Reshaping a nanobody against a cupin domain protein

The target, a cupin domain-containing protein from Longimicrobium sp., presents a chemically mixed site. A loop carrying both positive and negative charges lies beside strands with nonpolar side chains and another loop with histidines. A binder has to cover the oily surfaces while finding partners for any charges it takes away from water. Every structure and binding effect described here is computed, and none is an experimental finding.

Target sequence: MKRLSADPPAARAERPSTAVLHDEANVRVIAFHLLPGQQVPPHHSAGTVLVHVVSGTGTLRGDGAEETLGPGESAVYAPGETHSIQCGEGGPLHFLAIISPRPG

Starting nanobody sequence: QVQLVESGGGLVQAGGSLRLSCAASRSDLNFAFMGWYRQAPGKQRELVADISLKGKTIYADSVKGRFTIARDNAKNTAYLQMNSLKPEDTAVYYCNALDFGPRGEELWGQGTQVTVSS

Backbone model:
Amino acid sequence: MKRLSADPPAARAERPSTAVLHDEANVRVIAFHLLPGQQVPPHHSAGTVLVHVVSGTGTLRGDGAEETLGPGESAVYAPGETHSIQCGEGGPLHFLAIISPRPG
Amino acid sequence: QVQLVESGGGLVQAGGSLRLSCAASRSDLNFAFMGWYRQAPGKQRELVADISLKGKTIYADSVKGRFTIARDNAKNTAYLQMNSLKPEDTAVYYCNALDFGPRGEELWGQGTQVTVSS
């Protein structure tokens, strides 16, 4: 059993901050910390992507859909689905991306 | 494997200019962010400049007005034009790139030395 950090990576003014919490063949877990005005721009993964919001509010966009998620809420992106995550204006966004199988 | 290769460093007199280049070893990648960091002896690595895929730039206060970052997305290459160089700009300059696509990773170059003599 491996305990993962509950703390977000330190924020970066220049770009979204990330930390790889776990990286194995079947799963990668990445923590993200975004400030207002930052986004993870449109991209895709070969694997399934689960996004889980830890704190703050984010607008998640997928193929033809947009959802605003807050703490404890999750969304799943299908393999190859283009997605983006925008930090809300009310404060920092901390979320986890769980990707299976491991990208790359 | 993707590698970042810096070039353009060297020795220059104060007041002079240098242009650094950073090329990815594979041109089929579009990094969401490319940037330059530097580390002087005995100091922590610090941000110099960052540029997003769409061209948004951020600079450290110490280099604003003197340094300009640019990128050529077709070549997956970032450039740092350094003008009005000062001895305190002496450092190893590291290229950095961040992508969220299939690789989802932050990459660092090996660094290039910039030395500014008085």
């Amino acid at each position: 059993m491996k305990r993962l950090s509950a703390d977000p990576p330190a924020a970066r003014a220049e770009r979204p901050s990330t930390a790889v919490l776990h990286d194995e063949a079947n799963v990668r877990v990445i923590a993200f910390h975004l400030l207002p005005g930052q986004q993870v721009p449109p991209h895709h993964s070969a694997g399934t992507v689960l996004v889980h919001v830890v704190s703050g509010t984010g607008t998640l966009r997928g193929d033809g859909a947009e959802e605003t998620l807050g703490p404890g809420e999750s969304a799943v992106y299908a393999p190859g689905e283009t997605h983006s995550i925008q930090c809300g204006e009310g404060g920092p966004l901390h979320f986890l991306a769980i990707i299976s199988p491991r990208p790359g | 494997q993707v590698q970042l290769v810096e070039s353009g460093g060297g020795l220059v007199q104060a007041g002079g200019s240098l242009r650094l280049s950073c090329a990815a070893s594979r041109s089929d990648l579009n990094f969401a962010f490319m940037g330059w960091y530097r580390q002087a002896p005995g100091k922590q690595r610090e941000l110099v400049a960052d540029i997003s895929l769409k061209g948004k730039t951020i600079y450290a206060d110490s280099v604003k007005g003197r340094f300009t970052i640019a990128r050529d997305n077709a070549k997956n290459t970032a450039y740092l034009q350094m003008n009005s160089l000062k001895p305190e700009d002496t450092a190893v300059y590291y290229c950095n790139a961040l992508d969220f696509g299939p690789r989802g990773e932050e990459l660092w170059g090996q660094g290039t030395q910039v030395t500014v003599s008085s």

Residues are numbered sequentially along each chain, without an antibody numbering scheme. In the starting model, the nanobody's framework and all three CDR loops gather around target E14 and R15, while CDR3 also reaches toward the strands. All substitutions are in the binder, and each mutant is made from, and compared with, the best design so far.

1. F33D+I58V+L98F changes a residue in each CDR. F33 rests on target R15 and P16, I58 on target E14, and L98 on target R15. Computed binding goes down sharply, and the starting design is kept. The model cannot place the mutant reliably. Altering the packing on both sides of R15 may be responsible, but the three effects cannot be separated.

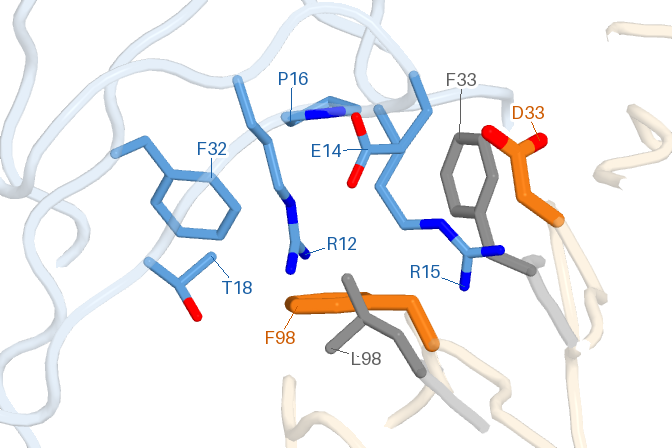
L98F and F33D near target E14, R15 and P16, with old side chains in gray, new ones in orange and target residues in blue. In every panel, a dashed line is a polar contact in that particular model; some don't hold up in repeat predictions, and the text doesn't count them.

2. I58V+E106D shortens two side chains. I58 lies against target E14, and E106 in CDR3 forms salt bridges with target R12 and R15. The mutant is predicted to bind more tightly and becomes the best design so far. V58 still touches E14, while D106 pairs only with R12. Binder G104 gains a backbone hydrogen bond to target T18 and binder E105 settles on target V20, although binder F100 loses its backbone bond to target H43. The shorter acid may let CDR3 sit closer to the strand.

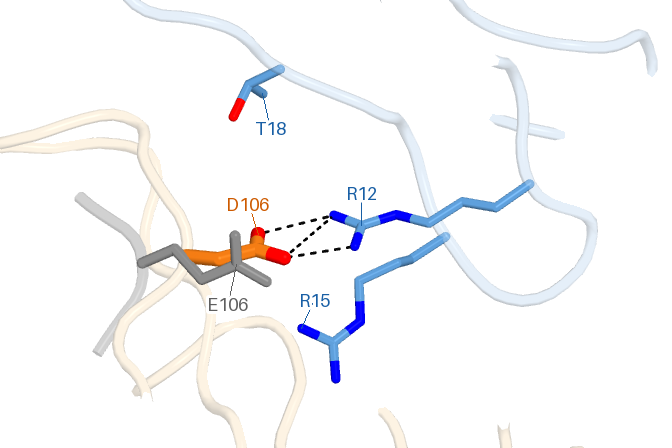
E106D with target R12, R15 and T18.

3. D50P replaces a CDR2 aspartate that leans on target E14 and forms a salt bridge with target R15. The predicted effect is strongly negative, so D50 stays. No dependable complex emerges. Proline cannot pair with arginine and lacks a backbone NH, so it probably removes a charge partner and may distort the nanobody's strand as well.

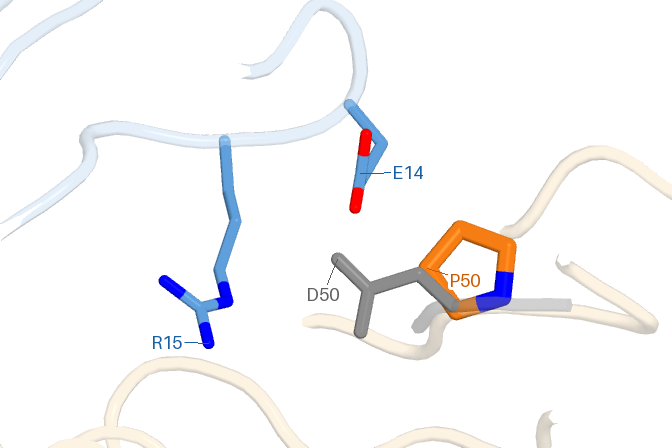
D50P beside target E14 and R15.

4. G35L+D50K enlarges G35, which only grazes target R15, and reverses the charge of D50, that arginine's partner. This mutant is predicted to bind far more weakly and is set aside. Its position on the target is uncertain. Lysine would be expected to repel R15, and leucine may crowd it. Both substitutions at position 50 remove the acid, which suggests that the charge matters.

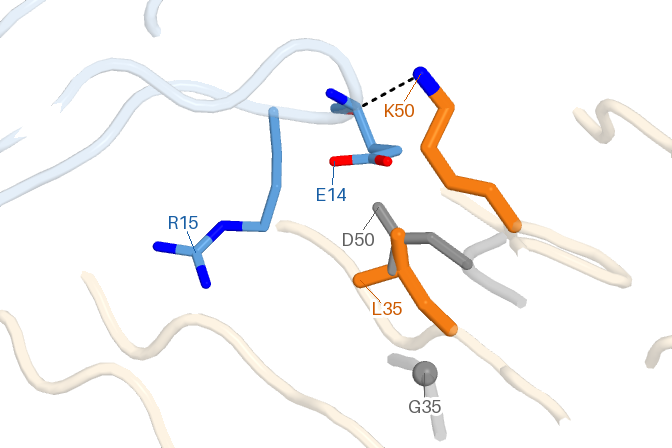
D50K and G35L near target E14 and R15.

5. P102F exchanges a CDR3 proline whose backbone hydrogen bonds to target R28. Computed binding goes up, and F102 is carried forward. The backbone bond survives, and the new residue packs against G104 at the target's C-terminus. Since this is a single substitution, the gain belongs to it, probably through the added packing or through release of proline's constraint on the loop.

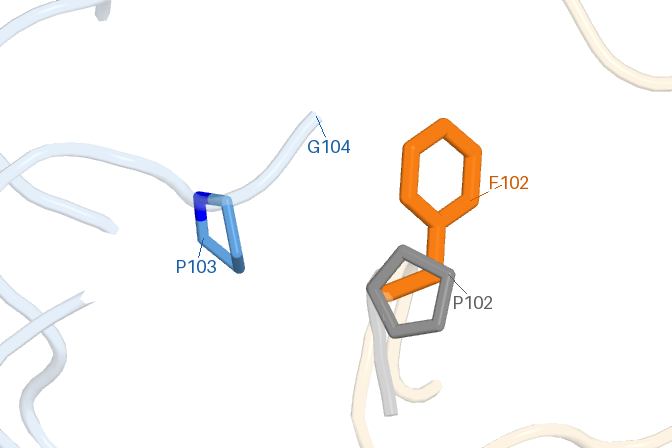
P102F with target P103 and G104.

6. L29I+L53Y+K56R alters one CDR1 and two CDR2 residues, none in steady contact with the target. The predicted effect is positive, and all three join the best design so far. The new side chains make no lasting contact either. Elsewhere, binder R103 no longer sits close to the like charge of target R28. Relief of that repulsion could help, but the contacts do not explain how these substitutions would cause it.

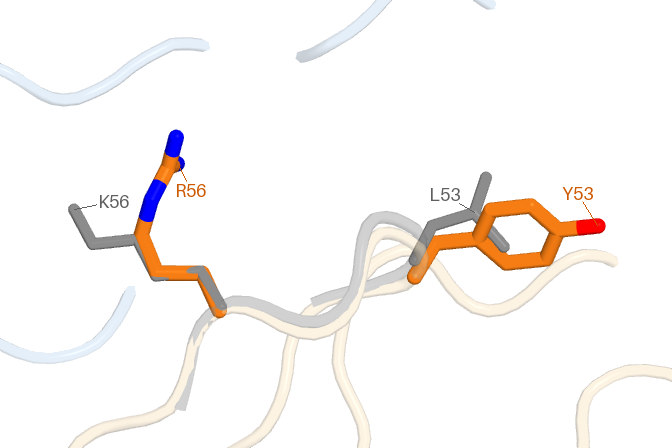
K56R and L53Y, with no target residue near enough to be drawn.

7. G104L+E105N changes neighbors in the binder's CDR3. G104 has a backbone hydrogen bond to target T18, and E105 rests on target V20. Computed binding is essentially unchanged, and neither substitution is kept. Both contacts persist, and L104 adds packing against target I30, I99 and P103. Binder F100 regains its bond to target H43, and binder D106 pairs with target R15. More contacts need not mean a better design, perhaps because losing glycine's flexibility or glutamate's charge offsets them.

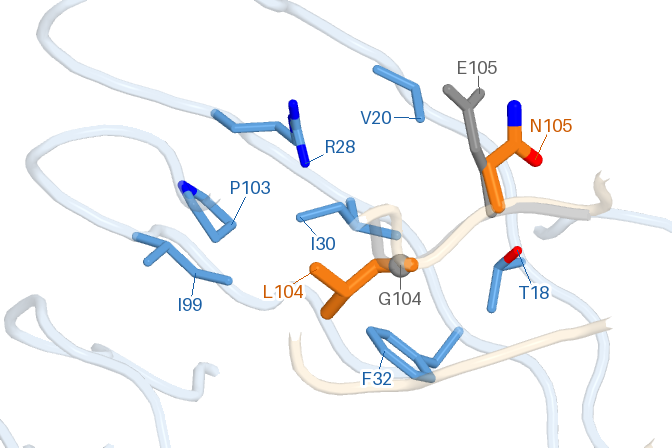
G104L and E105N among target T18, V20, I30, I99 and P103.

8. L98H+D106L replaces the leucine lying on target R15 and the aspartate paired with target R12. Computed binding goes down steeply, and the mutant is dropped. The model finds no convincing arrangement of the two proteins. One substitution puts a polar ring where a nonpolar chain fitted and the other removes an acid near two arginines, so either could be the cause.

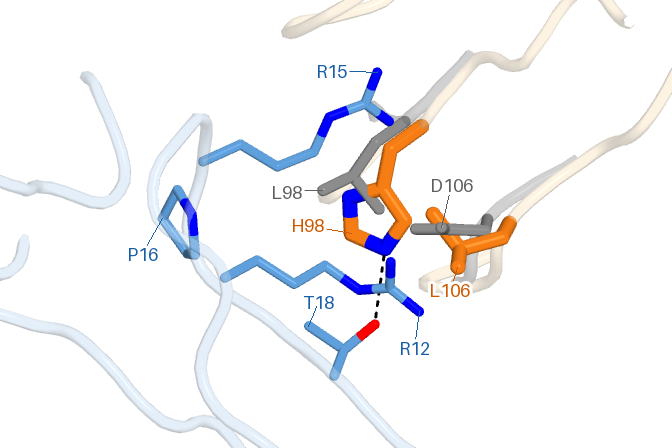
L98H and D106L near target R12, R15, P16 and T18.

9. L98M+G101A makes two modest changes in CDR3. L98 packs against target R15, and G101 just brushes target H43, H44, S45 and P103. The mutant is predicted to bind more weakly, so both original residues remain. M98 touches R15 and also target T18, A101 no longer reaches S45, and binder D106 adds a salt bridge to R15. The contacts do not clearly account for the loss, though methionine's flexibility or a loop shape that prefers glycine could contribute.

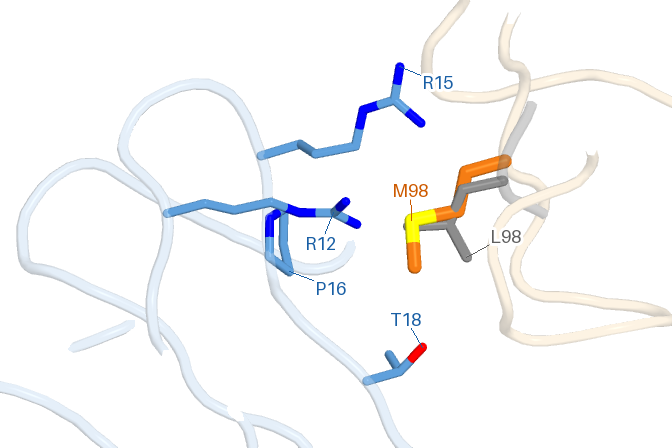
L98M with target R12, R15, P16 and T18.

10. L98F+E105L enlarges the residue on target R15 and removes the charge from the one on target V20. The predicted effect is large and negative, and the pair is discarded. No reliable binding geometry is found. L98F also appears in mutant 1, which makes a poor fit for the ring a reasonable suspicion, although it is accompanied by other substitutions both times.

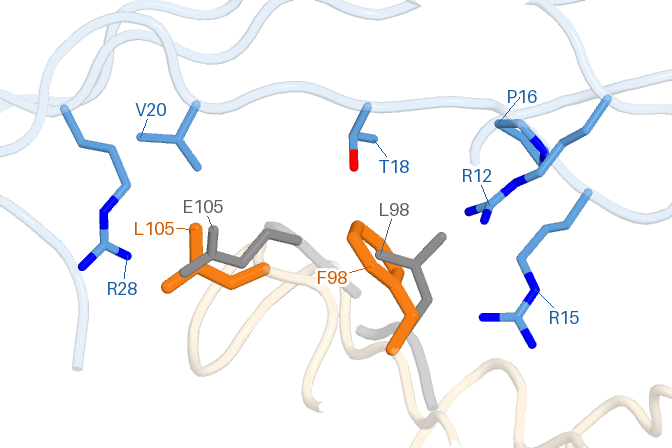
L98F and E105L near target R15, T18, V20 and R28.

11. E105V on its own replaces the glutamate resting on target V20. Computed binding stays about level, and E105 is retained. Valine spreads its contact over target T18, A19 and V20 without a net benefit. This position apparently does not need its charge, which points further toward L98F as the trouble in mutant 10.

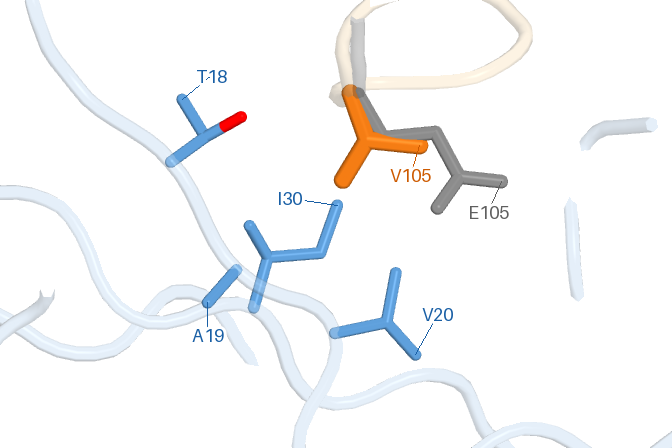
E105V beside target T18, A19 and V20.

12. N96D+G104D introduces two acids into CDR3. N96 hydrogen bonds to target R15, and the backbone of binder G104 bonds to target T18. Computed binding goes up, making this the best design so far. D96 forms a salt bridge and a backbone hydrogen bond with R15. D104 keeps the T18 bond, pairs with target R28 and packs on target I30, while binder D106 now bridges to R15 too. Better charge matching with the arginines is the likely reason, though neither acid can be credited alone.

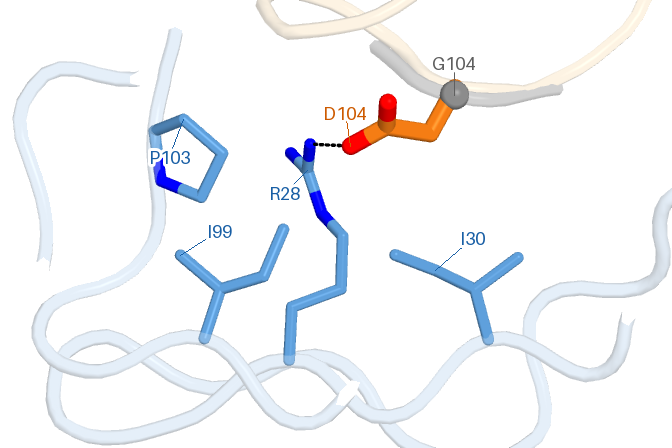
G104D with target R28, I30, I99 and P103.

13. V58I restores the original CDR2 residue where valine touches target E14. The predicted effect is neutral, and V58 stays. Isoleucine makes the same contact, so the extra carbon seems to matter little. This suggests that E106D supplied the gain in mutant 2, although the surrounding sequence has since changed.

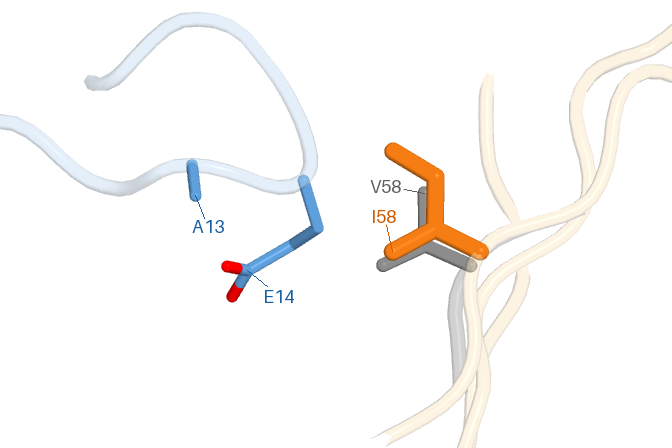
V58I next to target A13 and E14.

14. V58I+F102G+D104T combines that substitution beside target E14 with two in CDR3. F102 bonds to target R28 and packs on target G104, while D104 engages target T18, R28 and I30. The predicted effect is negative, and the mutant is not kept. G102 preserves the backbone bond but loses the packing. T104 keeps the T18 bond and touches target T18, I30 and F32, but cannot form the R28 salt bridge. Binder Y37 gains packing on E14. As V58I alone is neutral, the loss probably comes from one or both CDR3 changes.

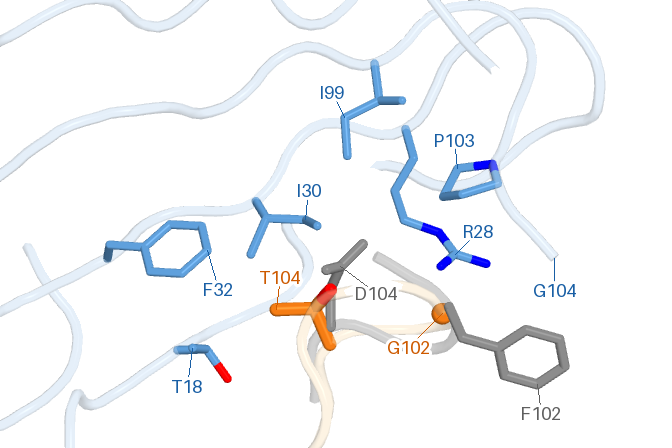
D104T and F102G near target T18, R28, I30, F32 and G104.

15. F100R replaces the CDR3 ring nestled among target P16, F32, V40, P41 and H43. The mutant is predicted to bind much more weakly, so F100 remains. The model gives no trustworthy placement. This largely nonpolar pocket probably suits a flat hydrophobic ring, whereas arginine would bring a charge that is costly to bury.

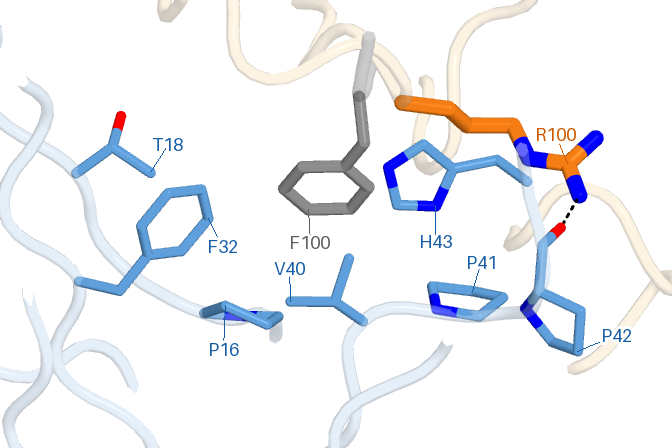
F100R among target P16, F32, V40, P41 and H43.

16. F100Q+D104V puts glutamine in place of the same ring and removes the acid paired with target R28. Computed binding goes down heavily, and both substitutions are left behind. The complex is again poorly defined. Glutamine is uncharged but polar and would probably fill the pocket badly, though the missing aspartate may share the blame.

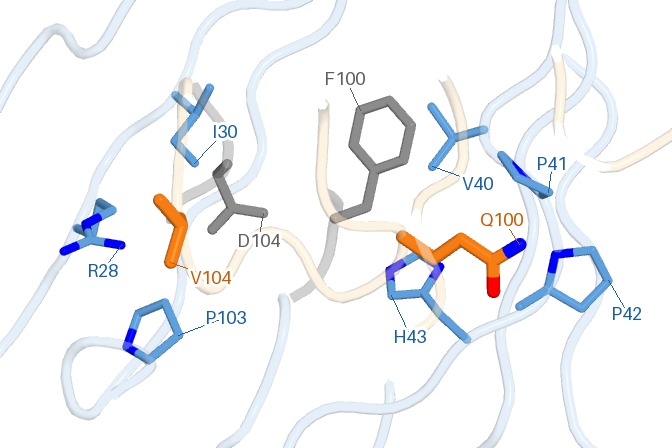
F100Q and D104V near target R28, I30, V40, P41 and H43.

17. G101F+D106E enlarges the glycine that skims target H43, H44, S45 and P103, and lengthens the acid paired with target R12 and R15. The predicted effect is strongly negative, and the best design so far stands. F101 packs on H44 and S45, E106 keeps both salt bridges, and binder Y37 gains a hydrogen bond to R12. However, binder D96 loses its backbone bond to R15, and binder D104 loses its links to target T18 and R28. The bulky ring may push CDR3 out of place, with the longer acid possibly contributing.

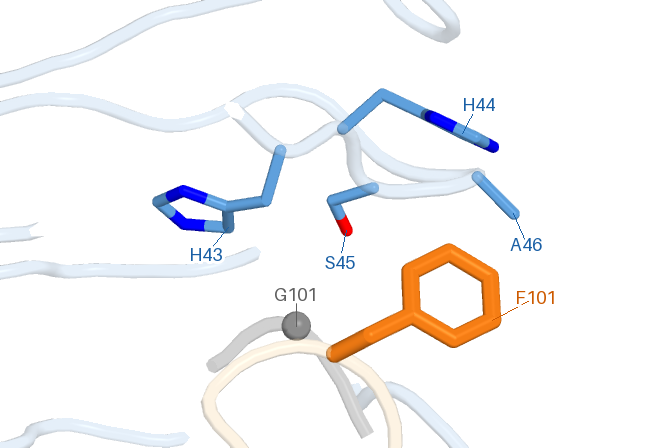
G101F beside target H43, H44, S45 and A46.

The best design overall is mutant 12, which carries L29I+L53Y+K56R+I58V+N96D+P102F+G104D+E106D relative to the start. It is predicted to bind far more tightly than the starting nanobody, and its interface is modelled with confidence.

Final sequence: QVQLVESGGGLVQAGGSLRLSCAASRSDINFAFMGWYRQAPGKQRELVADISYKGRTVYADSVKGRFTIARDNAKNTAYLQMNSLKPEDTAVYYCDALDFGFRDEDLWGQGTQVTVSS

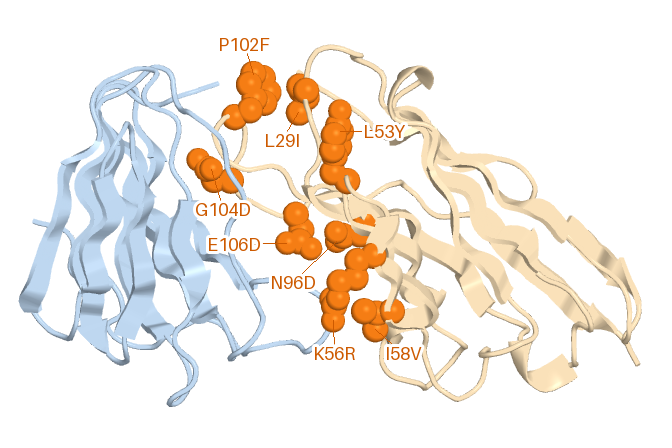
The whole final complex, with the target in pale blue, the binder in pale orange and the side chains that differ from the start as orange spheres.

For this target, the predictions favor acids facing the arginines and an aromatic ring in the nonpolar pocket. Binder D50, D96 and D106 surround target R15, with D106 also reaching target R12, and binder D104 pairs with target R28. Binder F100 fills the pocket formed by target P16, F32, V40, P41 and H43. Around these, binder F33 and L98 pack on R15, while binder Y37, L47 and V58 hold target E14. Phenylalanine is preferred to proline at binder position 102, and backbone hydrogen bonds tie CDR3 to target T18 and R28.

Binder position 58 accepts valine or isoleucine, and 105 accepts glutamate or valine. The predictions argue against losing the acid at 50 or placing a polar or charged side chain at 100. They also favor keeping leucine at 98 and glycine at 101, although those positions are only changed alongside others. Extra nonpolar contact along the target's strands brings no computed gain by itself, and is best not pursued at the expense of a salt bridge.